# Designing a nanobody against a NifU domain protein

The target was a nitrogen-fixing NifU domain protein from Pseudomonadota.

Target sequence: MPGCELRADMFNEIIVKNFSDPAFASELDEATASIEIGNPVCGDRIRVQLDVTDGLIKRARYQAWGCATSLATGNVFCACIDGKPLSVVLDTSNDDIETMLGELEPSQHHCLEMLRALFQWLKQIHAPAK

Starting nanobody, numbered sequentially along the chain: QVQLVESGGGLVQAGGSLRLSCAVSGRTFEVYEMGWFRQAPGKEREFVAGIGWFLDKTYVADSAKGRFTISRDNAKNSVYLQMDSLKPEDTALYYCAASTFVWLGTPFTEEDAYYWGQGTQVTVSS

Modelled complex:
Amino acid sequence: MPGCELRADMFNEIIVKNFSDPAFASELDEATASIEIGNPVCGDRIRVQLDVTDGLIKRARYQAWGCATSLATGNVFCACIDGKPLSVVLDTSNDDIETMLGELEPSQHHCLEMLRALFQWLKQIHAPAK
Amino acid sequence: QVQLVESGGGLVQAGGSLRLSCAVSGRTFEVYEMGWFRQAPGKEREFVAGIGWFLDKTYVADSAKGRFTISRDNAKNSVYLQMDSLKPEDTALYYCAASTFVWLGTPFTEEDAYYWGQGTQVTVSS
């Protein structure tokens, strides 16, 4: 066996933690913003609901249907933004986003695409109606 | 609520061009994808073109590829359909539609569309 072999199907610690103990996996009643994103390659779906008041993300919650990495992705996203000012989370750099799920296998890269879409969505709600 | 208002339709000779506009107002942060559908008399409504409201994706139906171009201007909250090399079979009522669901990597479908405009007529004479 090669001495530098990485196991293709191993989940990294970030994915394992966020799949195993998904603190933000639930529905929100009366969310002020929501999105549902699907990936047609694997059929995975993530729905995120936010309670945003006066530029503060008071609560972020999600539901996911799909593989463990997709379920973990929703939790990582919500953990990143829950309880924070929207202006602060919008400062998240593309480099930071690309590392939030840890080292991903090629079969897991669709989850990074979903994560990028979720952060791009936050820009759409940055300046809510007066 | 999101409101969609189409404009730019009209009568044009075959081979001509038209540019349709769709102005978006209201709770625009609920809009994820925008697109155009059309319905000719006696036919079912069909997809023409779609564009991501905040994502970099565009799709054009096979019947319109190379002739129609979809674009957006987020500063003006508008989506445009540039229609070139028009044919009589392009005659239809053209609807702007908005989706509340994002399906990465594929065009949104009529079932994904949640908000609809009232339509603008395009008539192509031979």

Every structure and outcome here was predicted computationally, not measured in a laboratory.

## Round 1: F101D+W103S

In the predictions, F101D+W103S appeared to compromise binding. In the binder's CDR3, Phe101 had rested against the target's Glu36, Ile37, Gly38 and Arg45, while Trp103 covered target Gly38, Asn39, Pro40 and Arg45. The variant could not be placed reliably. Losing both aromatic surfaces probably mattered, although neither change was tested alone.

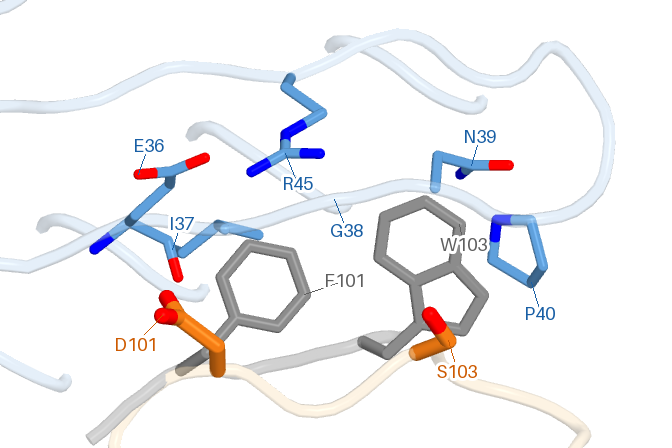
F101D+W103S overlaid on the parent's pose near target Glu36 to Pro40 and Arg45, with old side chains gray, new ones orange and target residues blue. In every panel, a dashed line is a polar contact in that particular model; the text counts only contacts that most of the models share.

## Round 2: V102P

In this binder, V102P reduced predicted binding. Val102 of CDR3 had formed backbone hydrogen bonds with the target's strand residues Glu36 and Gly38 and touched its Ile37. No dependable pose emerged with proline, which lacks an amide hydrogen and likely disrupted this pairing.

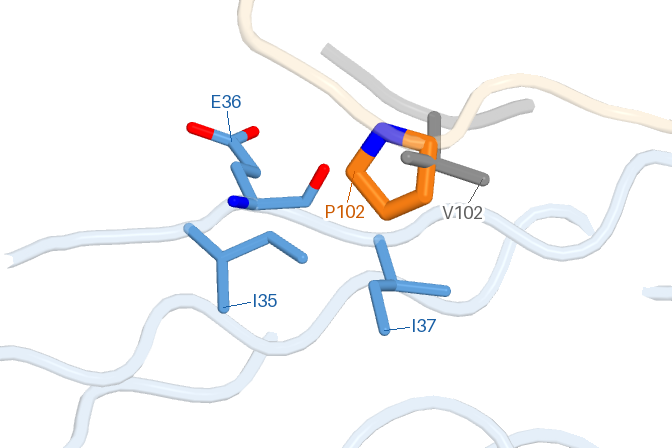
V102P overlaid on the parent's pose beside target Ile35, Glu36 and Ile37.

## Round 3: L104I

When L104I was introduced into the parent sequence, modelled binding was essentially unchanged. Like leucine, isoleucine at this CDR3 position kept a backbone hydrogen bond to target Gly38 and lay against target Met114; it also reached Glu113 on that helix. Either aliphatic shape seemed to fit, and the parent sequence was retained.

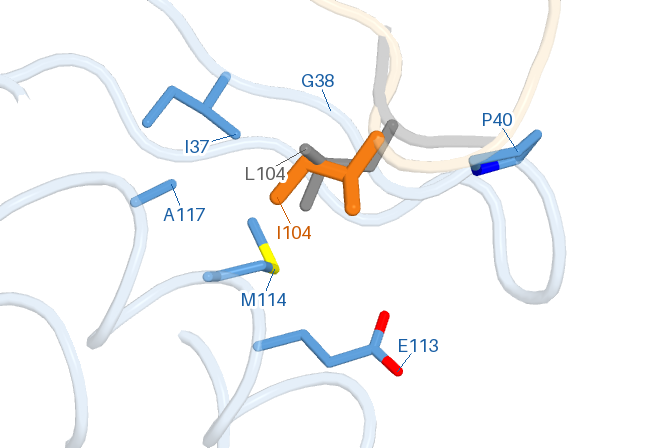
L104I with target Ile37, Gly38, Pro40, Glu113, Met114 and Ala117.

## Round 4: F101S+G105D

The predicted effect of F101S+G105D on binding was unfavorable, and the pose became uncertain. Serine removed the ring that had covered target Glu36 to Gly38 and Arg45. The binder's Gly105 had made no lasting contact, but replacing it could have restricted the CDR3 backbone. Either change might have been responsible.

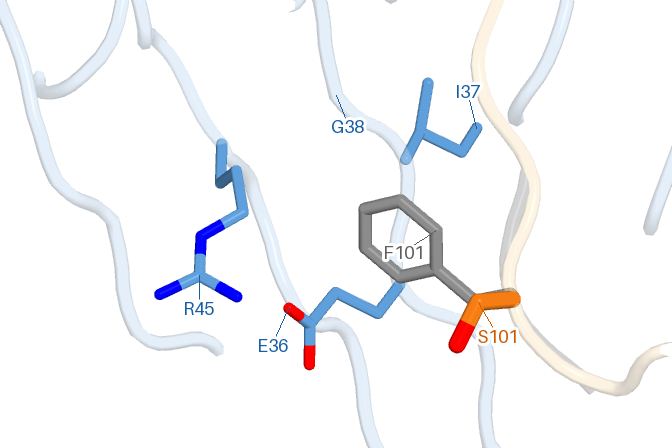
F101S beside target Glu36, Ile37, Gly38 and Arg45.

## Round 5: L104Y

According to the modelling, L104Y appeared to weaken binding. The binder's Leu104 had sat by target Gly38 and Met114, whereas the tyrosine variant found no convincing placement. Since isoleucine was tolerated, the larger, more polar ring probably fitted poorly between the target's strand and helix.

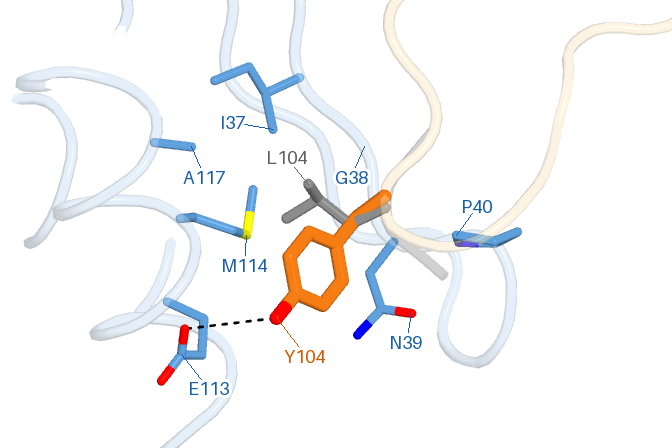
L104Y among target Ile37 to Pro40, Glu113, Met114 and Ala117.

## Round 6: F54S+W103S

F54S+W103S lowered this binder's predicted affinity. Phe54 of CDR2 had leaned on the target's helical Gln120, Trp121 and Gln124, and Trp103 had covered the target's stretch around Pro40. With serines, the complex was poorly defined, plausibly because two separate patches lost packing at once.

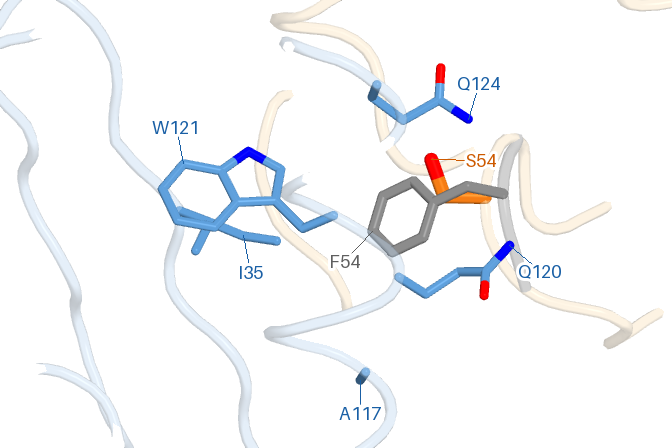
F54S overlaid on the parent's pose near target Ile35, Ala117, Gln120, Trp121 and Gln124.

## Round 7: Y32N

With Y32N in the parent sequence, predicted binding improved greatly. Tyr32 of CDR1 had hydrogen-bonded to the backbone of target Ser34 and pressed against target Ile35 and Trp121. Asparagine kept only the Ile35 contact, while the binder's Phe29 gained contact with target Ala31 and Ala33. The smaller residue may have let CDR1 settle closer. This variant became the parent sequence.

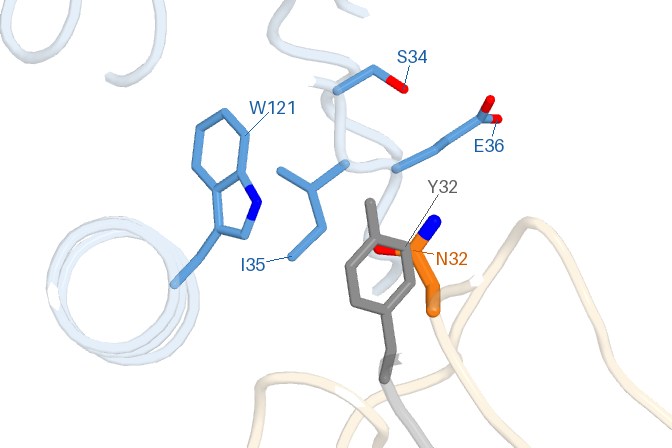
Y32N beside target Ser34, Ile35, Glu36 and Trp121.

## Round 8: W53L+T100N

The computed effect of W53L+T100N on binding was favorable. Position 53 in CDR2 had no persistent target contact before or after. In CDR3, Thr100 had only grazed target Glu36, but Asn100 hydrogen-bonded to the target's Ser34 side chain and the Ser34 and Glu36 backbone, and touched Ile35.

The binder's Asn32 also gained hydrogen bonds to target Ser34 and Trp121, although its Phe29 left target Ala31 and its Val102 left target Ile37. Amides can both donate and accept hydrogen bonds, which suits an exposed strand edge, but the gain could not be assigned to one change. Both were carried forward.

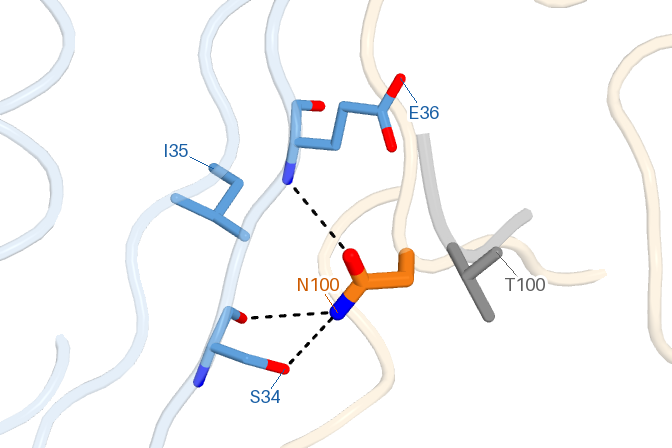
T100N alongside target Ser34, Ile35 and Glu36.

## Round 9: N100L+F101L

In the predictions, N100L+F101L appeared neutral for binding. Leu100 lost the asparagine's hydrogen bonds and merely brushed target Glu36. Leu101 kept the phenylalanine's contacts with target Glu36, Ile37 and Arg45, but not Gly38. The binder's Asn32 lost its bond to target Trp121, while its Phe29 regained target Ala31. The contacts did not explain why these losses cost so little. The parent sequence stayed.

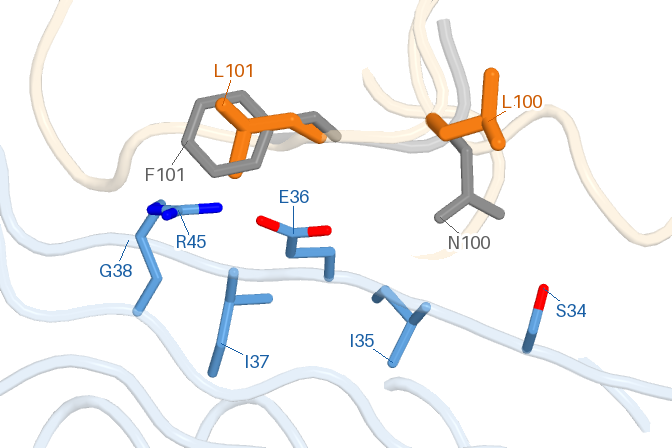
N100L+F101L against target Ser34 to Gly38 and Arg45.

## Round 10: L55K+N100G

In this binder, L55K+N100G sharply reduced predicted binding. Leu55 of CDR2 had nestled against target Ile35, Ala117, Gln120 and Trp121; lysine made no stable contact. Gly100 kept only a backbone hydrogen bond to target Glu36. The binder's Leu53 moved onto target Ile35, Ala117 and Trp121, while its Phe54 lost target Trp121, Gln124 and Ile125. A charge on this largely hydrophobic patch may have displaced CDR2, though glycine's flexibility could also have contributed.

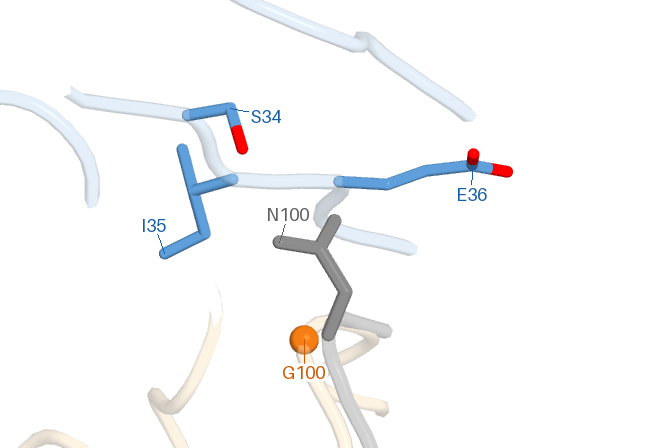
N100G next to target Ser34, Ile35 and Glu36.

## Round 11: G52I+F101R

When G52I+F101R entered the parent sequence, modelled binding improved. Arg101 traded the phenylalanine's broad packing for contact and a salt bridge with target Glu36, despite lying near the target's positively charged Arg45. Position 52 in CDR2 held no lasting contact as either residue.

The binder's Phe54 gained target Ile35, Ala117 and Gln120 and lost Ile125, while its Leu55 left target Ala117 and Trp121. The charge pair, the CDR2 rearrangement or both could have helped. This variant became the parent sequence.

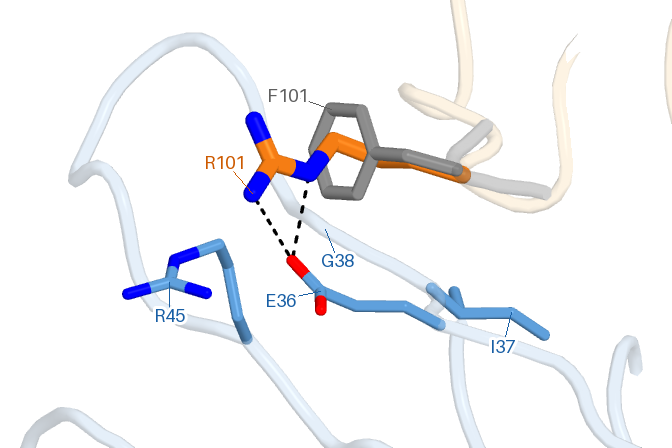
F101R with target Glu36, Ile37, Gly38 and Arg45.

## Round 12: T106S

T106S had essentially no predicted effect on binding. Thr106 of CDR3 had rested on target Pro40, which serine scarcely reached. The threonine methyl group therefore seemed to contribute little. The change was not kept.

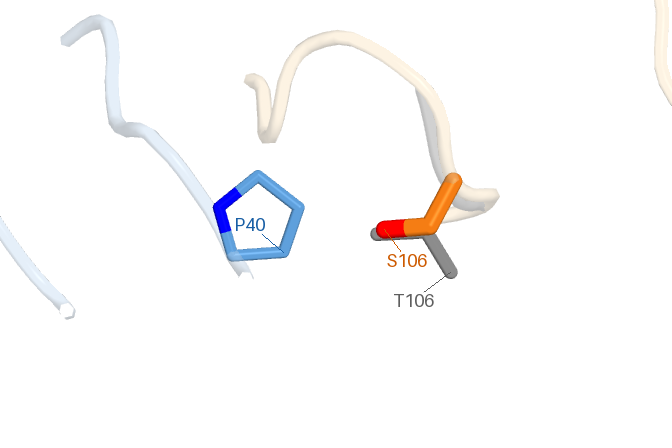
T106S near target Pro40.

## Round 13: N32Y

According to the modelling, N32Y appeared to compromise binding severely. Tyrosine preserved the asparagine's hydrogen bonds to target Ser34 and Trp121 and its Ile35 contact, and added packing on Trp121. However, the binder's Phe29 lost target Thr32 and Ala33, and its Asn100 lost the bond to the target's Ser34 backbone. As in round 7, the ring seemed to keep neighboring residues from seating properly. Asn32 stayed.

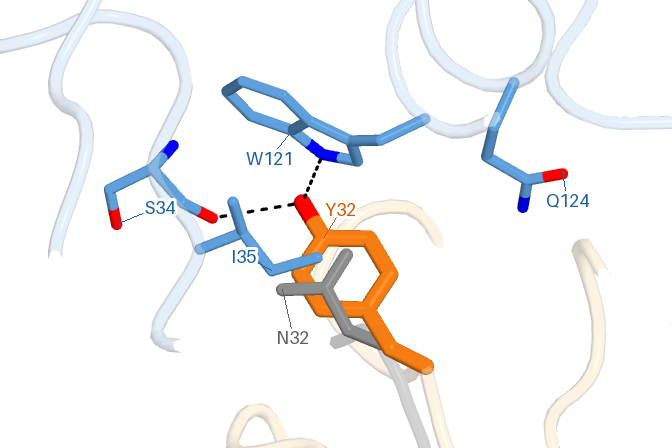
N32Y with target Ser34, Ile35, Trp121 and Gln124.

## Round 14: E30A+F54W

E30A+F54W reduced this binder's expected affinity. Position 30 in CDR1 only skimmed target Ser34 as either residue. Trp54 kept the phenylalanine's contacts, added target Ile37 and made a backbone hydrogen bond to target Gln124. These extra contacts did not account for the decline, and neither change was isolated or kept.

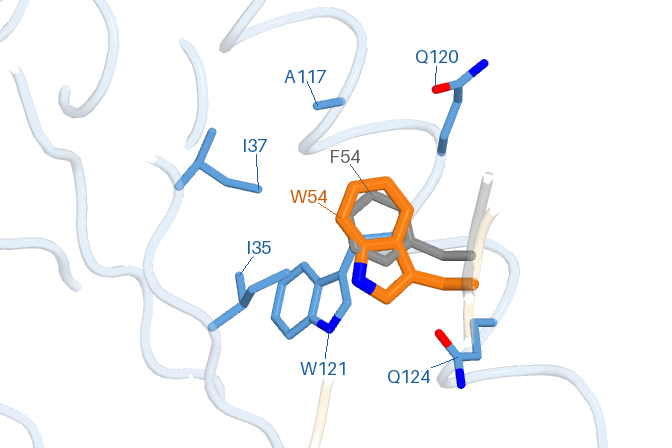
F54W among target Ile35, Ile37, Ala117, Gln120, Trp121 and Gln124.

## Round 15: L53S

With L53S in the parent sequence, predicted binding remained about the same. The binder's Leu53 had hardly reached target Gln124, whereas serine hydrogen-bonded to it. A peripheral bond that competes with water may add little, and the parent sequence was retained.

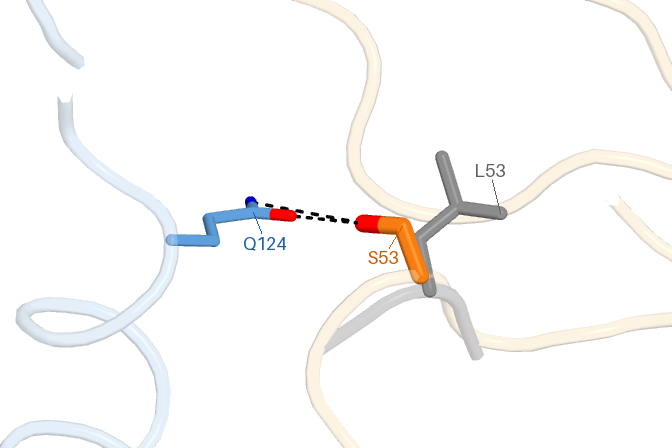
L53S beside target Gln124.

## The final design

The best design came from round 11 and carried Y32N+G52I+W53L+T100N+F101R. It had a confidently modelled interface and was predicted to bind far better than the starting nanobody.

Final sequence: QVQLVESGGGLVQAGGSLRLSCAVSGRTFEVNEMGWFRQAPGKEREFVAGIILFLDKTYVADSAKGRFTISRDNAKNSVYLQMDSLKPEDTALYYCAASNRVWLGTPFTEEDAYYWGQGTQVTVSS

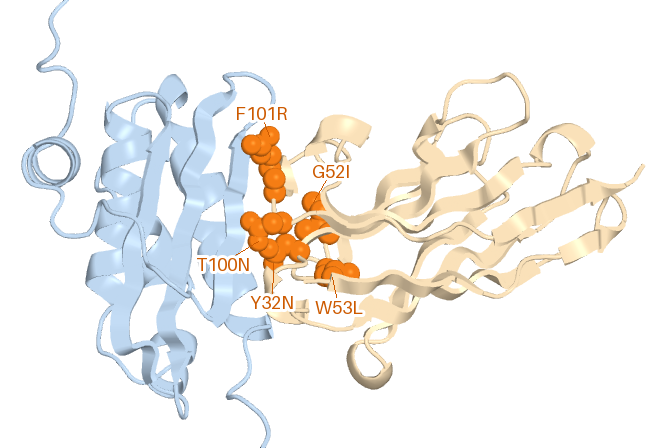
The final complex, with the target pale blue, the binder pale orange and side chains that differ from the start as orange spheres.

## What this target wants from a binder

The predictions favored backbone pairing of binder Val102 and Leu104 with target Glu36 and Gly38. Leucine or isoleucine suited position 104, beside target Met114. The clearest side-chain preference was asparagine over tyrosine at binder position 32, facing target Ser34, Ile35 and Trp121.

The favored design also placed Phe54 on the target's Ile35 and Trp121 patch, with Leu55 alongside, and Trp103 over target Pro40. Its Asn100 bonded to the strand edge and its Arg101 paired with target Glu36, although leucines at both had been tolerated together. Support for these choices came only from combined changes. Binder positions 53 and 106 accepted serine.

The predictions disfavored proline at binder position 102 and tyrosine at 32 or 104. Less certainly, they argued against lysine at 55, glycine at 100 and small polar residues at 54, 101 or 103. Extra contacts alone did not guarantee better predicted binding.